The starting design is a 63-residue minibinder with three helices, all of which touch the target, the putative HNH nuclease YajD from Paenibacillaceae (possibly just one domain of it).

Target sequence: MAIKKICNKSGCNALVDAGVRFCDKHIEQEQVNKKERNKHYDMYRRDEKSKAFYISKEWKALRTIVRARFRGLCSACLKVKRIRAGYICDHIIPIKVRWELRLEESNLQYLCIECHNTKTAEDKRRYGI

Starting binder: QNRFFQAYRRYERKLQRLLKRNPGDMTEEEMLEIIEKNYPDFEAELKKYEDEEDEFEDELLFQ

Folding the sequences together gives this model.
């Protein structure tokens, strides 16, 4: 017969068998908490990988090539014959979706802030990111 | 203020003035050619502020 102990949840006095960490009431909360911790860890790991990429020499060289190709203009605005300075080199398919395309020049465009914000919102809907 | 951003804002104003002086419908290629002829050194100018470009990019991508 297992010795009883108190539930590990702070402020809970429920008794459980030794070797069990949480009472029935708090086991559901612990499962939710575990899922949230795993989600945060996965997001952190993806963010670190992306940050390392954007400081790489390969990225900075390619960014320069793409900017020069469009003479520093927003390529989306240029398609509708509007002249807007581009401020950021943007992945058409985000690197979170297709990492292998991160250095493909055909997957890059140069965007102004407004177009980048619009495209980012569209990517969130399209890819669930 | 970020000097990369300020250099870009000056460039945009110059381009807008340049293209107003050329009325009529131009193709993308024609616009890019006129820009290259008039501002061939813009890329070298921006290169001087690469660290500030990196900061600006980081703010946009990771805020």
């Amino acid at each position: 017969m297992a010795i009883k102990k108190i539930c590990n949840k702070s402020g809970c006095n429920a008794l459980v068998d030794a070797g069990v960490r949480f009472c029935d009431k708090h086991i559901e909360q612990e499962q939710v908490n575990k899922k949230e911790r795993n989600k945060h860890y996965d997001m952190y790991r993806r963010d670190e990988k992306s940050k390392a990429f954007y400081i790489s020499k390969e990225w900075k060289a390619l960014r320069t090539i793409v900017r020069a190709r469009f003479r520093g203009l927003c390529s989306a605005c240029l398609k509708v014959k509007r002249i807007r300075a581009g401020y950021i080199c943007d992945h058409i398919i985000p690197i979170k979706v297709r990492w292998e395309l991160r250095l493909e020049e055909s997957n890059l465009q140069y965007l102004c802030i407004e177009c980048h914000n619009t495209k980012t919102a569209e990517d969130k809907r399209r890819y669930g990111i | 203020q970020n000097r990369f951003f300020q250099a870009y804002r000056r460039y945009e104003r110059k381009l807008q003035r340049l293209l107003k002086r050329n009325p009529g419908d131009m193709t993308e290629e024609e616009m890019l050619e006129i820009i290259e002829k008039n501002y061939p050194d813009f890329e070298a100018e921006l290169k001087k502020y690469e660290d500030e470009e990196d900061e600006f990019e980081d703010e946009l991508l990771f805020q």

The binder's first helix lies along the target's R84 to Y87 stretch, and its second covers target F70, R71, L73 and L78. The third presents acidic side chains to target K60, R63 and R67, then ends in hydrophobic residues near target Y54 and I88. All structures and outcomes here are computed rather than measured, with each effect judged by comparing modelled interfaces. Each candidate makes one edit to the baseline, meaning the best binder so far.

The first candidate changes E to Y at position 53, in the third helix, and predicted binding is improved. The glutamate forms salt bridges with target R63 and R67. Tyrosine gives those up but still packs against R63, adds packing on target Y87, and hydrogen bonds to the target's Y87 backbone and to Y110. Binder E50 also picks up a salt bridge to R67, which may soften the loss of charge. Y53 enters the baseline.

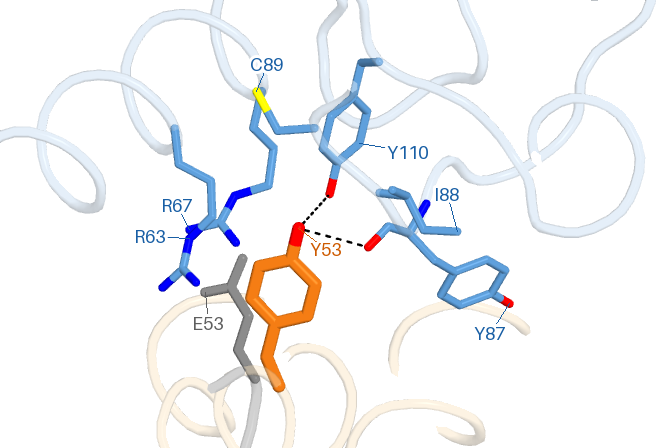
E to Y at position 53 beside target R63, R67, Y87 and Y110, with the old side chain gray, the new one orange and target residues blue. Only one of the repeated predictions is pictured each time, with dashes for its possible hydrogen bonds; only those that persist from model to model count as bonds in the text.

Changing E to Q at position 12, in the first helix, reduces predicted binding. In the baseline, E12 rests on target R84 and A85, with a salt bridge to the arginine and a hydrogen bond to the alanine's backbone. Glutamine keeps only the packing on A85. As the side chains are nearly the same size, the missing charge is the likely cause.

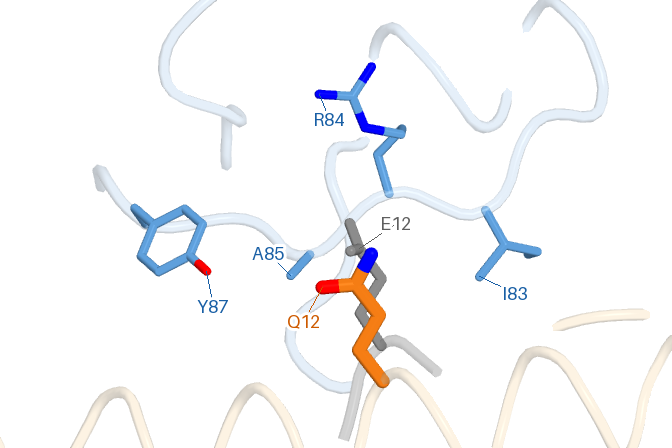
E to Q at position 12, with target I83, R84, A85 and Y87.

With F to I at position 56, predicted binding is greatly reduced. This third-helix phenylalanine lies against a hydrophobic patch made of target Y87, I88 and I113, whereas isoleucine makes no lasting contact with the target. It is hydrophobic too, but its shorter, branched side chain apparently cannot span the gap. F56 stays.

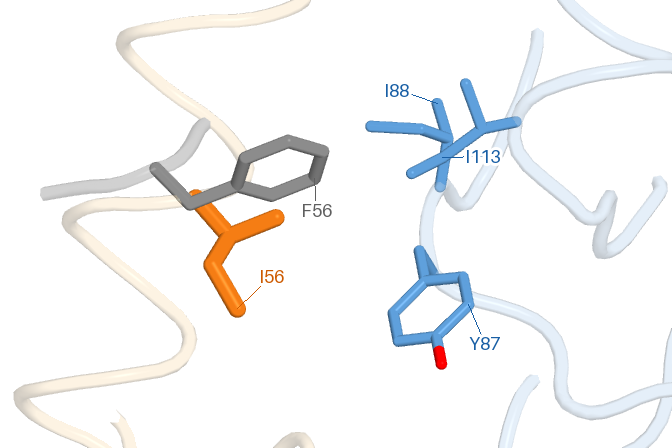
F to I at position 56, with target Y87, I88 and I113.

Next door, E to W at position 57 leaves predicted binding reduced. The glutamate hydrogen bonds to target W59 and pairs with target R63. Tryptophan still leans on R63 and reaches target I88, but makes neither polar interaction. The added packing seems a poor trade for a well-placed carboxylate on this basic surface.

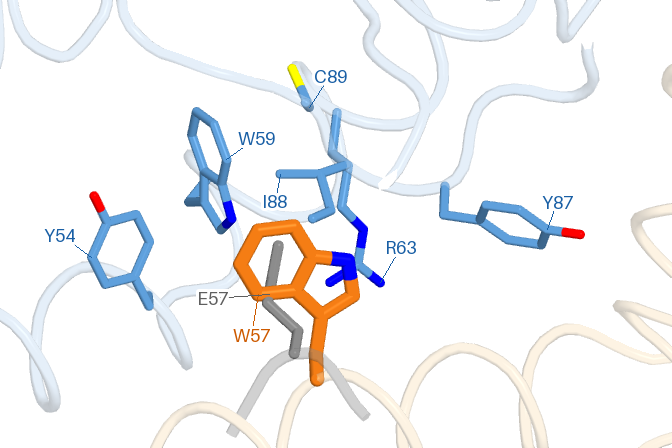
E to W at position 57, with target residues including W59, R63 and I88.

Back at position 56, the edit is F to L, and predicted binding is reduced, though less than with isoleucine. Leucine holds on to target Y87 but loses I88 and I113. The ranking of phenylalanine, then leucine, then isoleucine follows how much of the patch each touches, which suggests that the ring's reach and breadth matter.

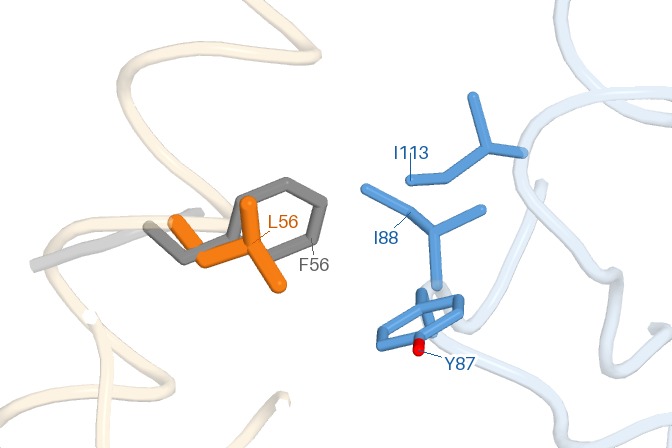
F to L at position 56, with target Y87, I88 and I113.

The edit F to E at position 42, early in the third helix, sharply reduces predicted binding. The ring packs against target A68 and R71. Despite the arginines nearby, glutamate finds no steady partner, and the salt bridge from binder E43 to target R67 disappears too. This spot probably needs nonpolar cover more than another negative charge.

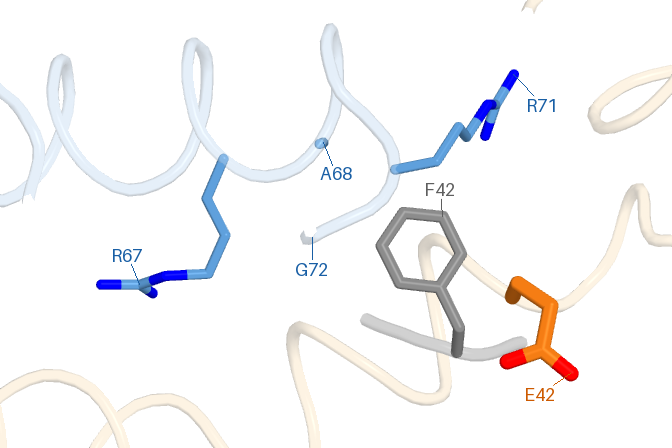
F to E at position 42, with target R67, A68, R71 and G72.

For L to W at position 15, in the first helix, predicted binding is much reduced. Leucine sits against target L73, and tryptophan touches both L73 and I83. However, binder Y11 loses its hydrogen bond to the target's R71 backbone, and binder F4 leaves target Y87. The bulky indole may be displacing the rest of its helix, so the baseline keeps leucine.

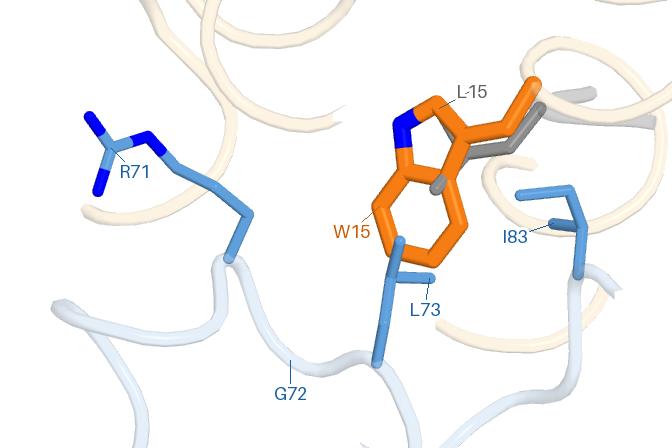
L to W at position 15, with target R71, G72, L73 and I83.

Going from Y to F at position 53 brings a large reduction in predicted binding. Only the hydroxyl is removed, yet the hydrogen bonds to the target's Y87 backbone and Y110 vanish, and the ring trades its packing on R63 and Y87 for target R67. The hydroxyl appears to be what fixes the ring in place.

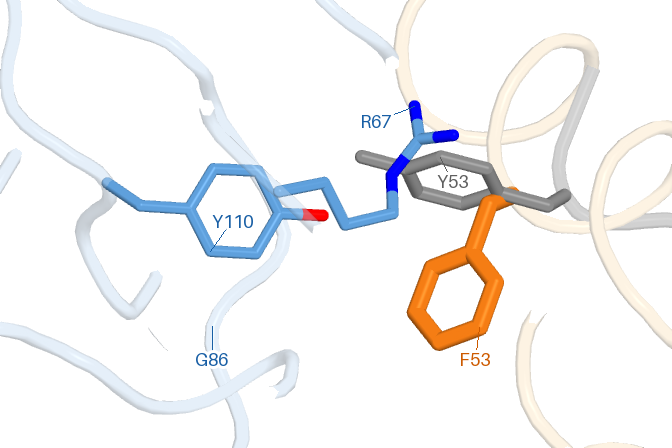
Y to F at position 53, with target R67, G86 and Y110 and the old binder overlaid on the new pose.

Near the end of the third helix, L to Y at position 60 improves predicted binding. Leucine packs on target I88 and H116. Tyrosine keeps both, extends to target I113, and hydrogen bonds to H116 and N117. A ring with a polar tip plausibly suits a site where hydrophobic surface gives way to polar side chains. Y60 joins Y53 in the baseline.

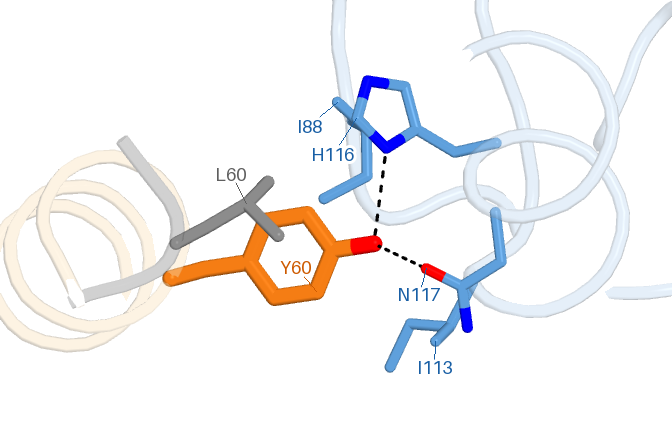
L to Y at position 60, with target I88, I113, H116 and N117.

In the second helix comes E to S at position 36, and predicted binding is improved. Glutamate packs against target R71 and forms a salt bridge with it, while serine simply hydrogen bonds to it. The contacts alone do not explain the gain, although a small side chain may fit more easily beside an arginine already surrounded by binder residues. S36 is carried forward.

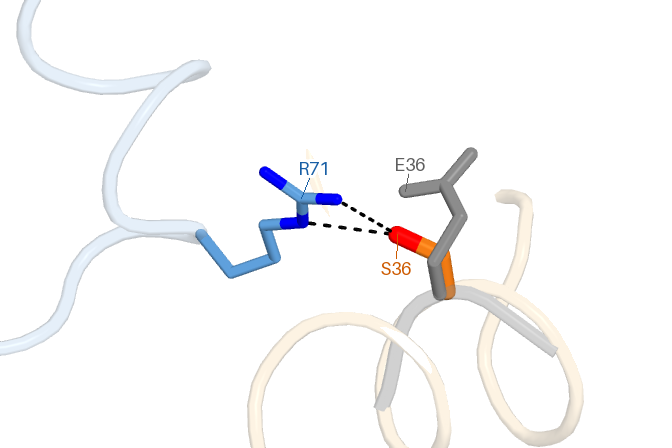
E to S at position 36, with target R71.

After M to V at position 26, in the loop between the first two helices, predicted binding is strongly reduced. The methionine's backbone hydrogen bonds to target K81, which the valine only grazes. The binder also shifts on the target, and its Y8 loses target R67 and Y87. Since the original contact is through the backbone, valine's branching may be altering the loop's shape. M26 remains.

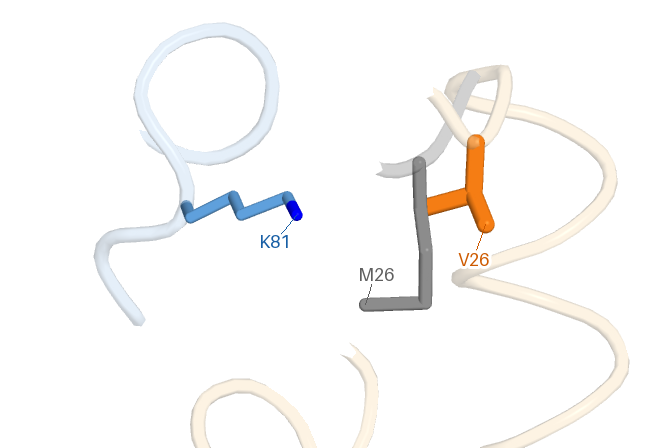
M to V at position 26, with target K81 and the old binder overlaid on the new pose.

Shortening E to D at position 12 reduces predicted binding. Aspartate keeps the charge, but loses target R84 and A85 and merely brushes target I83 as the binder settles into a different pose. Taken with the glutamine result, this suggests that the position needs both the charge and the length of glutamate.

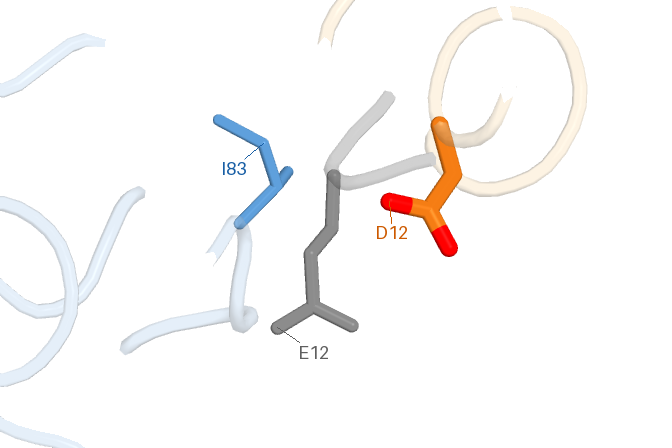
E to D at position 12, with target I83 and the old binder overlaid on the new pose.

Reverting Y to E at position 53, now with S36 and Y60 present, leaves predicted binding greatly reduced. Glutamate forms a salt bridge with target R67, but the packing on R63, R67 and Y87 goes, as do the hydrogen bonds to the Y87 backbone and Y110. The pose shifts as well, which supports reading Y53 as an anchor.

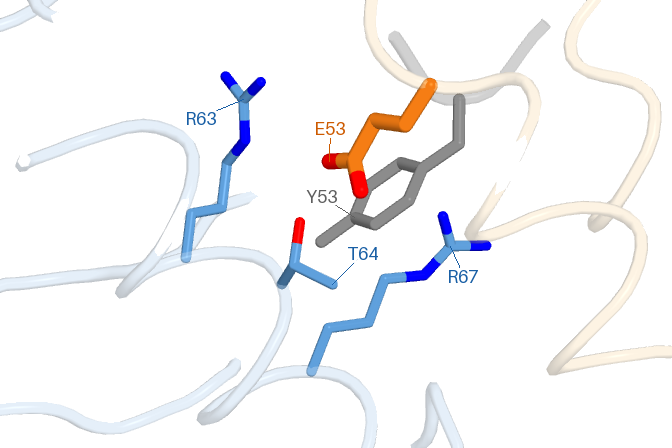
Y to E at position 53, with target R63, T64 and R67 and the old binder overlaid on the new pose.

With E to D at position 28, in the second helix, predicted binding is reduced. Glutamate packs against target L78, while aspartate instead forms a salt bridge with target K79. The binder moves, taking its F4 and Y8 off target Y87. The new ion pair apparently does not make up for the lost packing, so E28 stays.

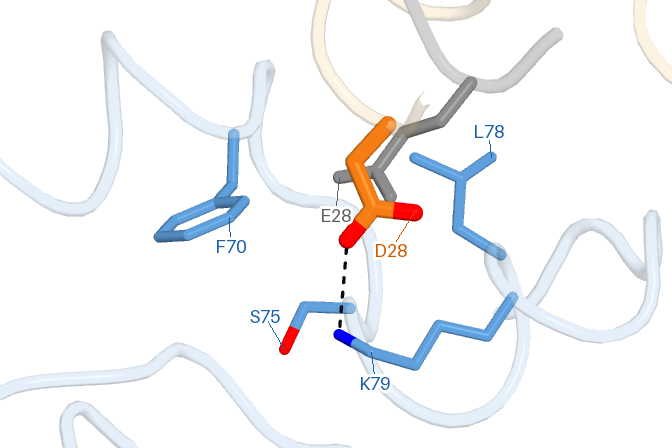
E to D at position 28, with target F70, S75, L78 and K79.

Trimming L to A at position 61 reduces predicted binding by a wide margin. Leucine rests on target Y54, and alanine is too short for any sustained contact. Binder F4 and F42 also lose their packing on target Y87 and A68, so this leucine near the chain's end may help seat the binder as a whole.

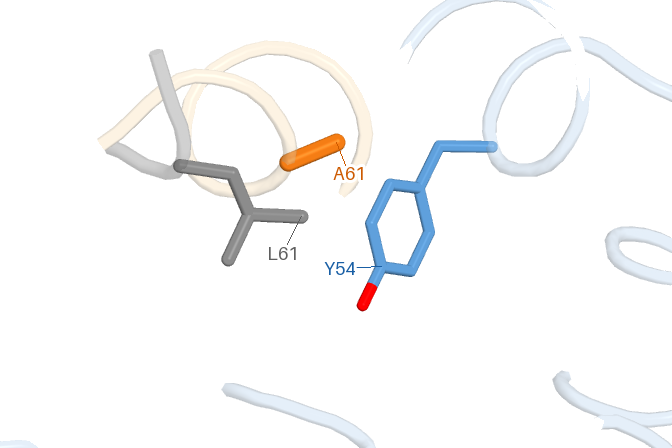
L to A at position 61, with target Y54.

When the edit is I to Y at position 35, in the second helix, predicted binding is heavily reduced. Isoleucine packs on target R71, and tyrosine touches both R71 and L73. Binder Y11, however, loses both its packing on R71 and its hydrogen bond to that residue's backbone. As at position 15, a larger ring seems to crowd out an existing interaction, and the edit is dropped.

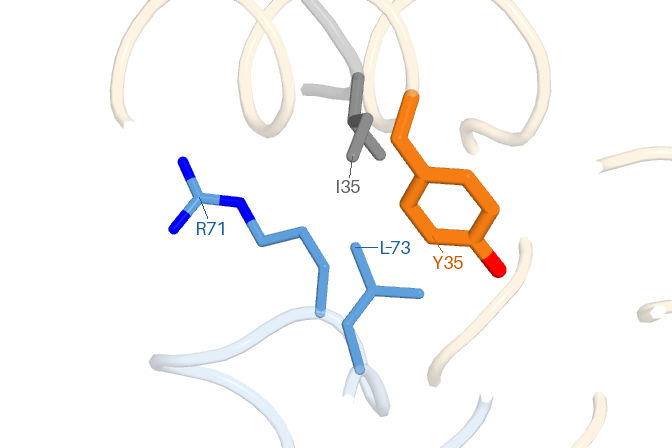
I to Y at position 35, with target R71 and L73.

The best design overall carries E to S at position 36, E to Y at position 53 and L to Y at position 60. Its predicted binding is greatly improved over the start, and its interface is modelled with confidence.

Final binder: QNRFFQAYRRYERKLQRLLKRNPGDMTEEEMLEIISKNYPDFEAELKKYEDEYDEFEDEYLFQ

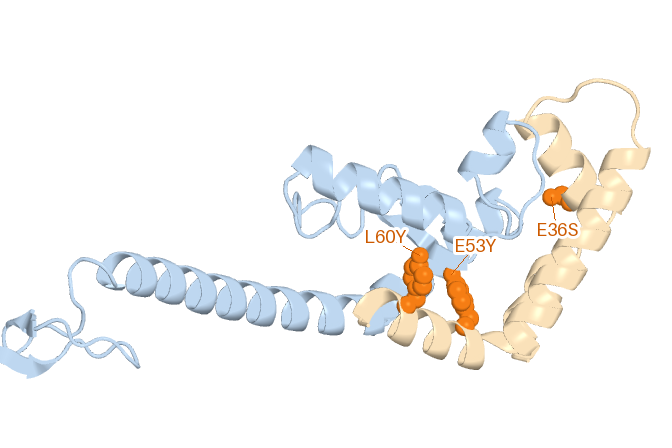
The final complex, with the target pale blue, the binder pale orange and the side chains changed from the start as orange spheres.

For this target, the predictions favor a third helix rich in aromatic and hydrophobic contacts. Binder position 53 wants tyrosine, whose hydroxyl can reach the target's Y87 backbone and Y110, and position 60 does well with another tyrosine facing target H116 and N117. Phenylalanine suits position 56, over target Y87, I88 and I113, and position 42, over target A68 and R71. Leucine at 61 covers target Y54.

Acidic residues are favored where their reach matches the site: binder E12 against target R84 and A85, E57 against W59 and R63, and E28, whose role seems to be packing on L78. Around target R71 and L73, the predictions prefer modest side chains, namely binder L15, I35 and S36, and in the loop by target K81 they prefer M26 to valine. They argue against bulky rings at 15, 35 or 57, shortened acids at 12 or 28, smaller side chains at 56 or 61, and glutamate at 42 or 53, even with target arginines close by.